User: How does this nanobody sit on its target, bacterial Peptidase E?

Target: MDRQIIAIGGGGFGRHPGTGIIEKYILQQSDKEKPNICFIPTATGDSDSYIVSYYTTLNKLNCKPTHLDFFKRTTDLEKLIKEQDVIFVGGGNTKSMLSVWKEWGLDTILKKAYMEGTIMSGVSAGAICWFEKGVTDSWVDKLNVMECLNFTRGNCCPHYDEEAERKPSLLKFINENLLSDCYAIDGGCAVHIKNDELYKAISFKNGKNTYLVRKENGKVNEVPLPRINIS

Starting binder: QWQLVESGGGLVQAGGSLRLSCTASGFTFSIAAMGWYRQTAGNEREWVALIFSGGRTLYADSVKGRFTISRDNAKNTVYLQMNSLKPEDTAVYYCTAIAYIGGGLHELYWGQGTPVTVSS

Backbone model:
């Protein structure tokens, strides 16, 4: 079974009523005719409006949508996750989300599902959480580097073109050796990782890119990745 | 098996009012979030309103101030009071439930729909 991660720099159902184009791409990666997809909105504390946006967008697509809640009665997480074809993790506070997941053992359960071919996906917090490290503002009003779940090698910076401090902060972090090679993902773009390798860089929005940012010969370089345009 | 049965749809003049009802069975109504979606001709379903088990409500911008959602847990019934109706409110209205299905998992259930026509 292929191991897959689809990490989105920004956009999708949580930003405003979406076309469903990003979500449709994710669903199409499943072998199932009508995939079971589970939204995990932990990073916002299960924001009601985010959950409504999820169902509003996903009910239009050929899938069976559910969502997972940790702030009510939660039992038998392993069985529930094993039944899913696709996991979608929402944006929000990465540090808070990972703390809740680790307390419930969801991180270990998701890792097992990932290794068995369940498609992992997400935006912002839900994009970076799968990598070794991510760029986040989870605990102060500035960007930092955070260790994440290490399902796949490499590092991730979402919202690359959406916040003025993202690019200068990422270049600084790499120059200071706080990060190694990093996928910098514009809003409306995704990286699709398959079996620990970049499979596709996707742009869902004209003029937007994903970059590989790394230090070579003492100099930080930002190289646009060859991309597939989907609109 | 669960069931959502809508009633109260029909034909009404612009500026008029209708009250939709939806009776639920086969799941624990008192802890479900209940709501309404609608589908205009040639378009996709759109969210209208949601009421949580504790009574907190959310509305789409297009209906705020004109529509009121309410629930009666004793009757397993959710209501949508639609006032100041406009021709663009013409749609099939679907009752929905975000139902707890165990282990922290929730699923969206759909009724069969009740048509509403607002004539000018």
């Amino acid at each position: 079974m292929d191991r897959q991660i689809i990490a989105i720099g920004g956009g999708g159902f949580g930003r405003h009523p979406g076309t469903g184009i990003i979500e449709k791409y994710i669903l199409q990666q499943s072998d199932k005719e009508k995939p079971n997809i589970c939204f995990i909105p932990t990073a916002t504390g299960d924001s009601d409006s985010y959950i409504v946006s999820y169902y509003t967008t996903l009910n239009k697509l050929n899938c069976k949508p559910t969502h997972l809640d940790f702030f009510k009665r939660t039992t038998d997480l392993e069985k529930l996750i094993k039944e899913q074809d696709v996991i979608f993790v929402g944006g929000g506070n990465t540090k808070s989300m990972l703390s809740v997941w680790k307390e419930w053992g969801l991180d270990t359960i998701l890792k097992k599902a990932y290794m068995e071919g369940t498609i992992m996906s997400g935006v912002s917090a839900g994009a970076i959480c799968w990598f070794e490290k991510g760029v986040t503002d989870s605990w102060v009003d500035k960007l930092n580097v955070m260790e994440c779940l290490n399902f796949t090698r490499g590092n991730c910076c979402p919202h690359y073109d959406e916040e003025a401090e993202r690019k200068p902060s990422l270049l600084k972090f790499i120059n200071e050796n706080l990060l190694s090679d990093c996928y910098a993902i514009d809003g409306g773009c995704a990286v699709h990782i398959k079996n620990d390798e970049l499979y596709k860089a996707i742009s869902f929005k004209n003029g937007k890119n994903t970059y590989l940012v790394r230090k070579e010969n003492g100099k930080v370089n930002e190289v646009p990745l060859p991309r597939i345009n989907i609109s | 098996q669960w069931q959502l049965v809508e009633s109260g749809g029909g034909l009404v003049q612009a500026g008029g009012s209708l009250r939709l009802s939806c009776t639920a069975s086969g799941f624990t109504f008192s802890i479900a979030a209940m709501g309404w979606y609608r589908q205009t001709a040639g378009n996709e379903r759109e969210w209208v309103a949601l009421i949580f088990s504790g009574g907190r409500t959310l509305y789409a911008d297009s209906v705020k101030g004109r529509f009121t959602i309410s629930r009666d847990n004793a009757k397993n019934t959710v209501y949508l009071q639609m006032n100041s109706l406009k021709p663009e409110d013409t749609a099939v209205y679907y009752c929905t439930a975000i139902a707890y299905i165990g282990g922290g998992l929730h699923e969206l259930y759909w009724g069969q729909g009740t048509p509403v026509t607002v004539s000018s």

Expert: Mainly through CDR3. Numbering each chain sequentially, binder G104 makes backbone hydrogen bonds with target D69 and R73, as binder H106 does with target H67. Binder L105 rests against target L68 and L80, and binder I98 and L108 against target Y55. CDR2 and the framework cover the target's helical residues from D48 to K60. All structures and binding changes here are computed, and none is confirmed by measurement. Each design is compared with the incumbent, the best so far, and replacements are always in the binder.

User: Does Y100->W with L105->T hurt or help binding?

Expert: It is predicted to hurt badly. Binder Y100 hydrogen-bonds to the backbone of target R73, and L105 meets two target leucines. The new design has no reliable pose. Small, polar threonine may suit that greasy patch poorly, but the tryptophan could also be responsible.

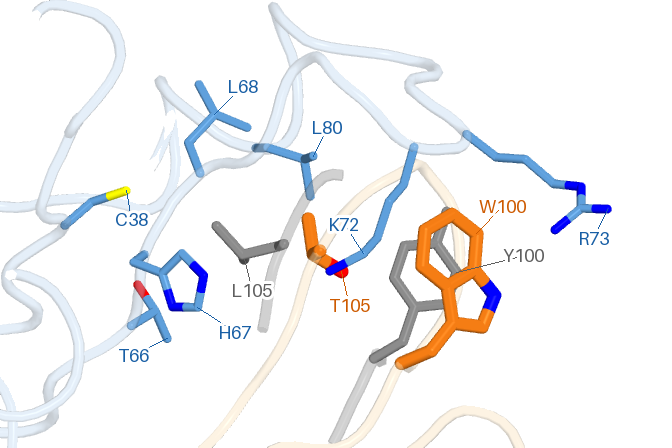
Y100->W and L105->T are overlaid on the earlier pose near target L68, R73 and L80, with old side chains gray, new ones orange and target residues blue. These views use one predicted model apiece and draw its polar contacts as dashes; some don't hold up in repeat predictions, and the text doesn't count them.

User: Would A32->L, S53->D and G102->R bind weaker or stronger?

Expert: Much stronger, by prediction, and this becomes the incumbent. Binder D53 forms a salt bridge with target K72, where serine has no stable contact. Binder R102 lies against target L80, which glycine only grazes, and pairs with target E83. Binder L32 newly brushes target H67 and K72. The charge pairs plausibly outweigh two lost hydrogen bonds, from binder Y100 to target R73 and binder H106 to target D69, though no replacement is isolated.

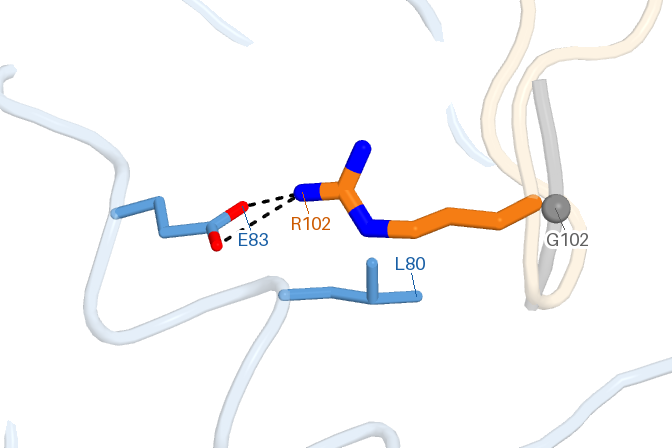
G102->R is shown beside target L80 and E83.

User: Is S30->P with E107->Q expected to increase affinity?

Expert: No; little change is expected, so the incumbent stays. Binder position 30 makes no lasting contact either way. At 107, glutamate rests on target T66, while glutamine only skims Y55, P65 and T66. The negative charge there seems dispensable.

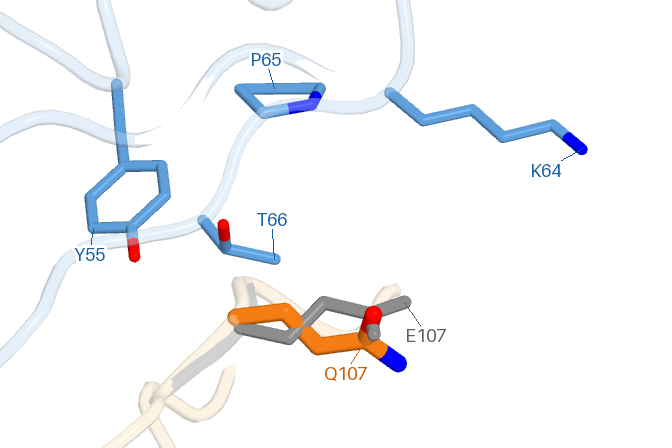
E107->Q is shown near target Y55, P65 and T66.

User: Does F52->L with G104->S help or hurt?

Expert: It hurts greatly in the prediction, leaving no dependable pose. In the incumbent, binder F52 covers target D48 and V52, and G104 bonds to the backbone of target D69 and R73. Leucine lacks the broad ring, and serine may crowd the close backbone pairing. Either could matter.

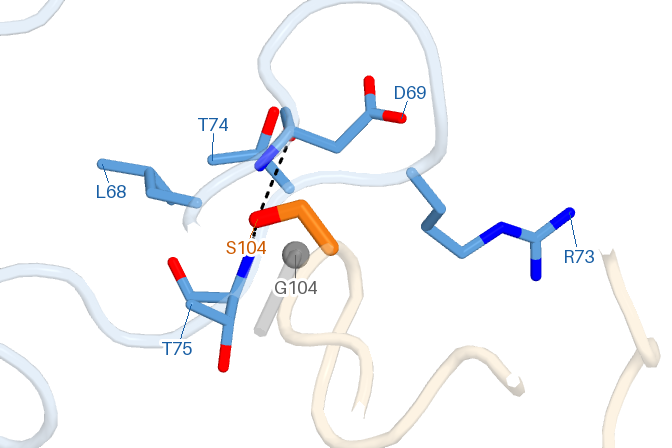
G104->S is shown with target D69, R73 and T75.

User: Would L32->N with G104->F be weaker or stronger than the incumbent?

Expert: Far weaker is the prediction, and the binder cannot be placed with confidence. Binder L32 has only glancing contact with target H67 and K72, so suspicion falls more on G104. A bulky ring may not fit where glycine approaches the target's loop.

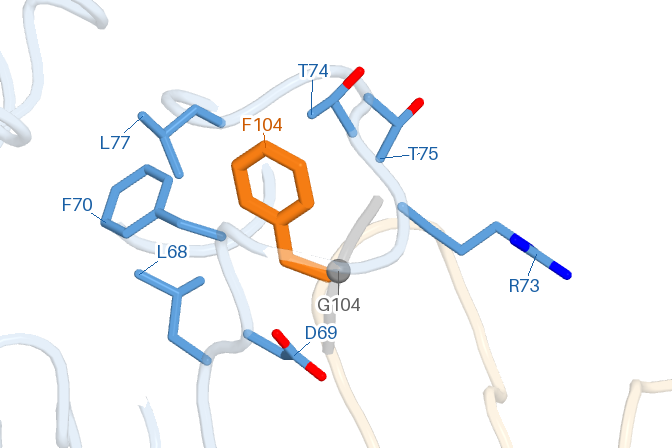
G104->F is shown with target D69, F70 and R73.

User: Should F52->I, D53->S and L108->V raise affinity?

Expert: No; a large decrease is expected. No trustworthy pose emerges, but each original residue has a job: F52 against target D48 and V52, D53 paired with target K72, and L108 against target Y55. Shrinking two hydrophobic side chains and removing a charge may weaken all three sites.

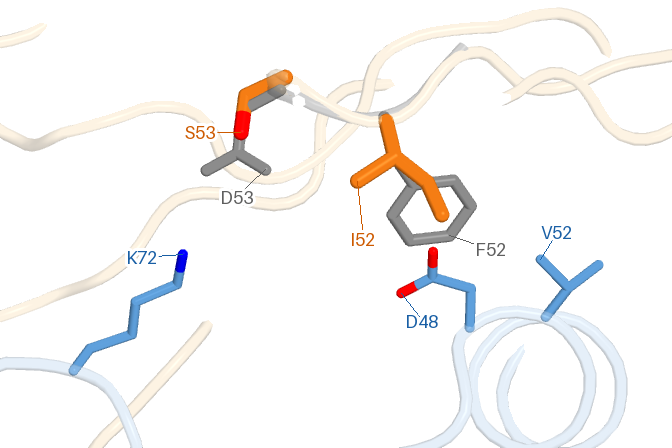
F52->I and D53->S are overlaid on the earlier pose near target D48, V52 and K72.

User: Does F29->G with E107->R hurt or help?

Expert: It is predicted to help, and both carry forward. Binder position 29 has no stable target contact before or after, and R107 trades glutamate's packing on target T66 for light touches on Y55, P65 and T66. These contacts do not explain the gain.

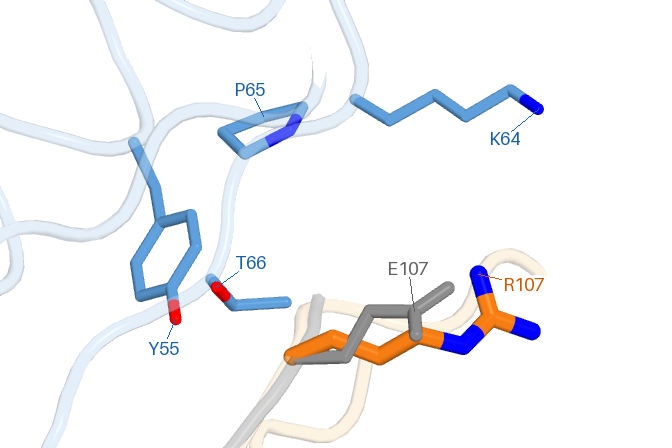
E107->R is shown near target Y55, P65 and T66.

User: Would T57->R with Y100->L bind weaker or stronger?

Expert: Stronger, as modelled, making this the incumbent. Neither new side chain holds onto the target, and tyrosine's faint contact with target R73 disappears. However, binder G103 gains a backbone hydrogen bond with target T75. CDR3 may settle better, though neither replacement can be credited alone.

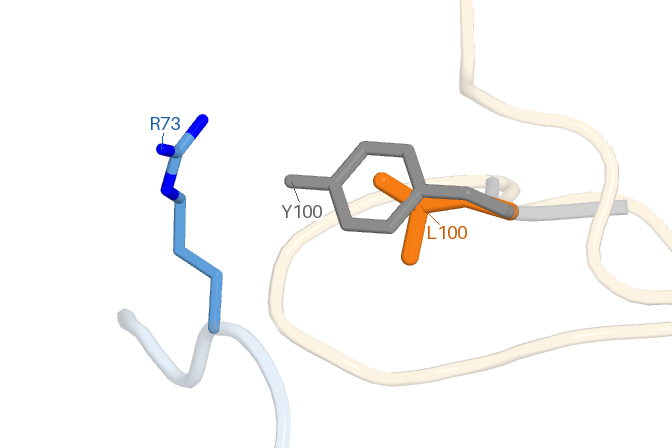
Y100->L is shown near target R73.

User: Is an affinity increase expected from F52->R with G103->P?

Expert: No; a large drop is expected. Binder R52 forms a salt bridge with target D48, but loses the ring's contact with V52 and brings positive charge near target K72. Proline, which has no backbone NH, leans on target T74 and T75 without glycine's hydrogen bond. Binder W47 also loses target T56, while binder E44 gains a salt bridge with target K60. The new charge pairs apparently cannot cover the losses.

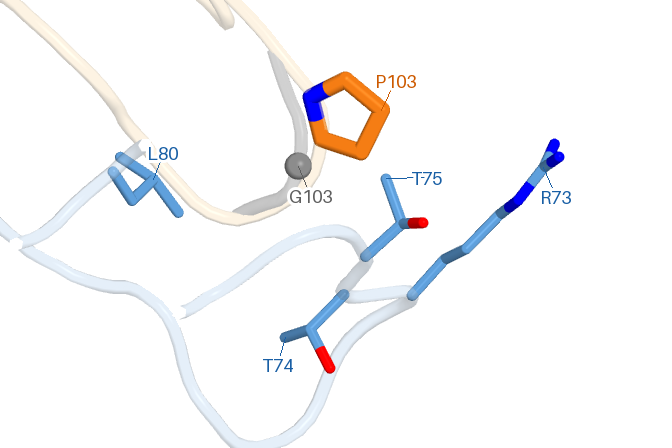
G103->P is shown beside target T74 and T75.

User: Do F52->L, R56->K and L100->S help or hurt?

Expert: They are predicted to hurt severely, with no credible pose. In the incumbent, binder R56 only grazes target D48 and L100 has no lasting contact. Losing F52's ring against target D48 and V52 is therefore the likeliest cause, in line with the other designs that replace it.

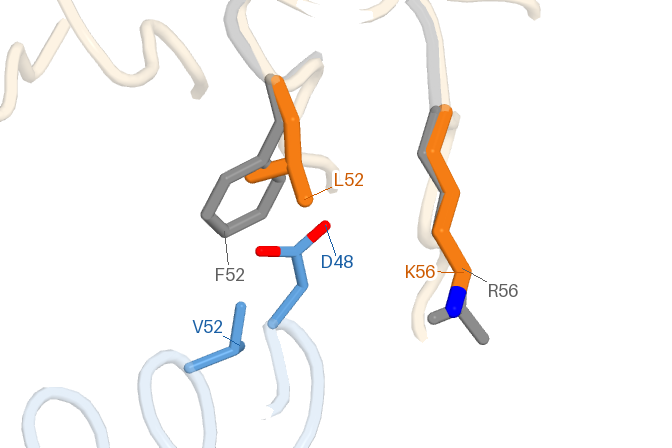
F52->L and R56->K are overlaid on the earlier pose near target D48 and V52.

User: Would D53->K with G103->L be weaker or stronger?

Expert: Weaker, by prediction. Reversing the charge at binder position 53 removes the salt bridge with target K72, and lysine finds no steady partner. Binder L103 lies against target R73, T74 and T75 but lacks the backbone bond. Both losses may contribute.

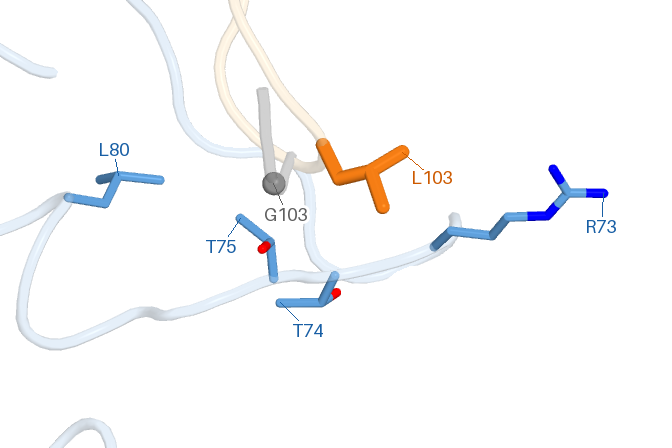
G103->L is shown with target R73, T74 and T75.

User: Does L58->N with G103->F hurt or help?

Expert: It hurts predicted binding a great deal. Binder L58 sits against target D48 and S49, which asparagine hardly reaches. Binder F103 exchanges the backbone bond for contact with target R73 and T75. Binder R56 regains its packing and salt bridge with target D48, apparently too little to compensate.

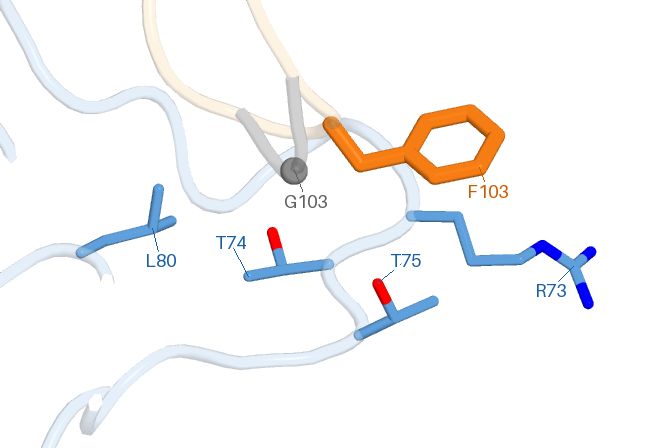
G103->F is shown with target R73 and T75.

User: Should G103->N with R107->W increase affinity?

Expert: No; a decrease is expected. Binder W107 lies along target K64, P65 and T66, a fuller contact than arginine's. Binder N103 touches target T75 but loses the backbone bond, which may matter more than the added packing.

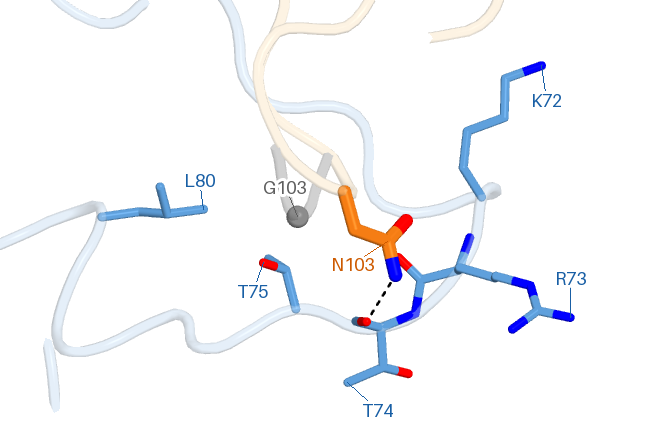
G103->N is shown near target R73, T74 and T75.

User: Would R56->F with L105->V bind weaker or stronger?

Expert: Much weaker, as computed, and without a reliable pose. In the incumbent, binder L105 spans target T66 and L80. Valine, like threonine, is shorter and branches near the backbone, so it may fall short despite being hydrophobic. Removing binder R56's charge near target D48 could also cost something.

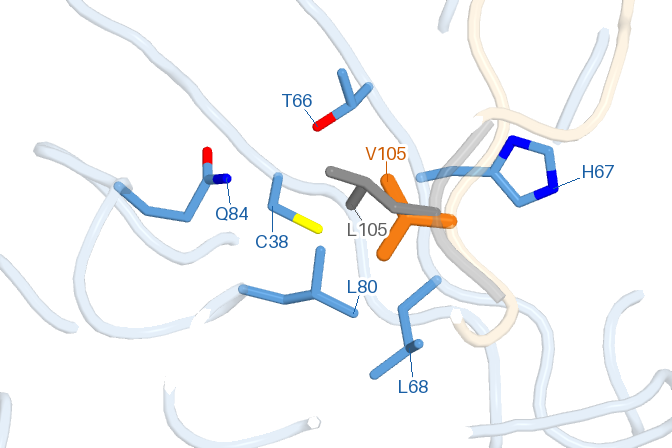
L105->V is shown among target T66, L68 and L80.

User: Do L32->S, R56->K and G103->P hurt or help?

Expert: They are predicted to hurt. Binder S32 keeps a faint contact with target K72 but loses H67. Binder K56 sits more firmly on target D48, and binder H106 regains its hydrogen bond to target D69. Proline again replaces the backbone bond to target T75 with packing, a plausible cause of the decline.

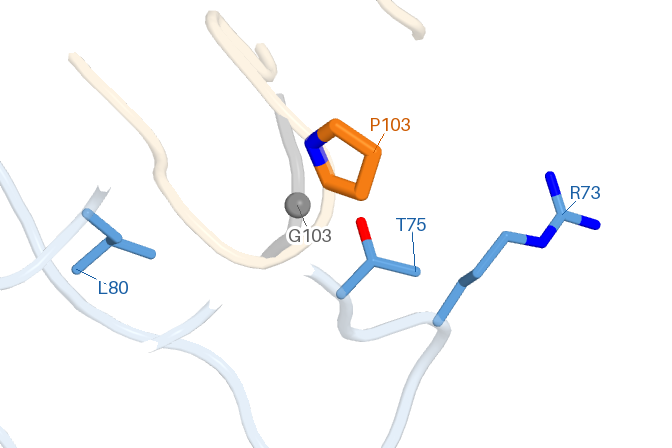
G103->P is shown with target R73, T75 and L80.

User: Is I98->W with L105->R expected to raise affinity?

Expert: No; a steep fall is expected, and the pose is uncertain. Tryptophan may be too large where binder I98 meets target Y55. Arginine would put a charge where binder L105 nestles against target T66 and L80. Their effects cannot be separated.

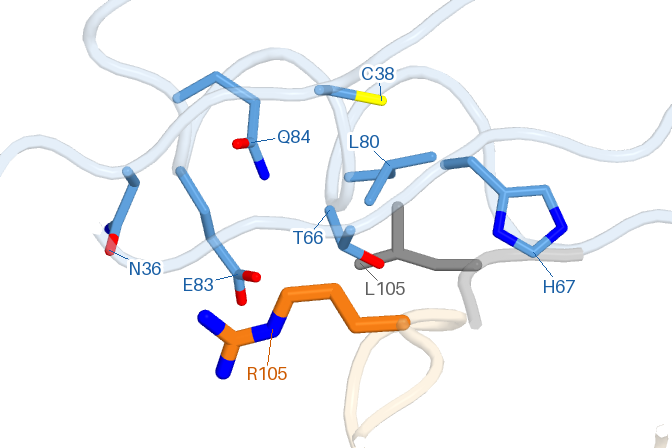
L105->R is shown near target T66, L80 and E83.

User: Which design is best overall, and what does this target want?

Expert: The best carries F29->G, A32->L, S53->D, T57->R, Y100->L, G102->R and E107->R. It is predicted to bind far better than the start, with a confidently modelled interface.

Final binder: QWQLVESGGGLVQAGGSLRLSCTASGFTGSILAMGWYRQTAGNEREWVALIFDGGRRLYADSVKGRFTISRDNAKNTVYLQMNSLKPEDTAVYYCTAIALIRGGLHRLYWGQGTPVTVSS

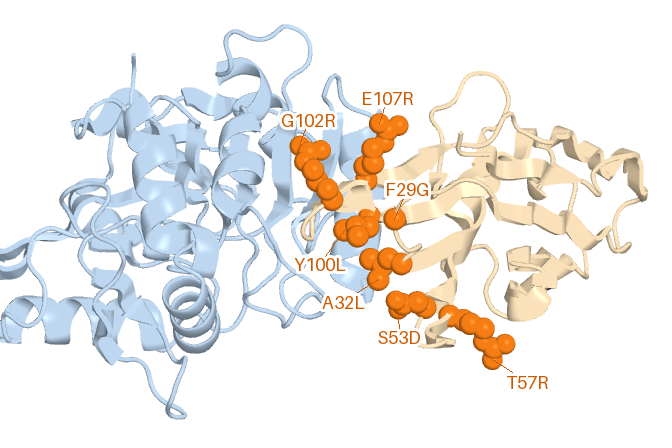
The whole final complex shows the target in pale blue and the binder in pale orange, with side chains that differ from the start as orange spheres.

The predictions favor a CDR3 that pairs backbone to backbone: binder G103, G104 and H106 with target T75, D69 and H67, respectively. Around it they favor medium-sized hydrophobic side chains, with binder L105 on target T66 and L80, and binder I98 and L108 on target Y55.

Along the target's helical face, they favor aromatic binder F52 over target D48 and V52, supported by binder W47, L50 and L58. Binder Y37 hydrogen-bonds to target T56, and binder W110 rests on target N59. Complementary charges complete the site: acidic binder D53 for target K72, and basic binder R102 for target E83.

The predictions argue against adding side chains at binder 103 or 104, removing the ring at 52 or the acid at 53, and shortening or charging 105. Each warning is an inference, because every design combines replacements. Extra packing repeatedly fails to improve predicted binding when a backbone hydrogen bond is lost with it.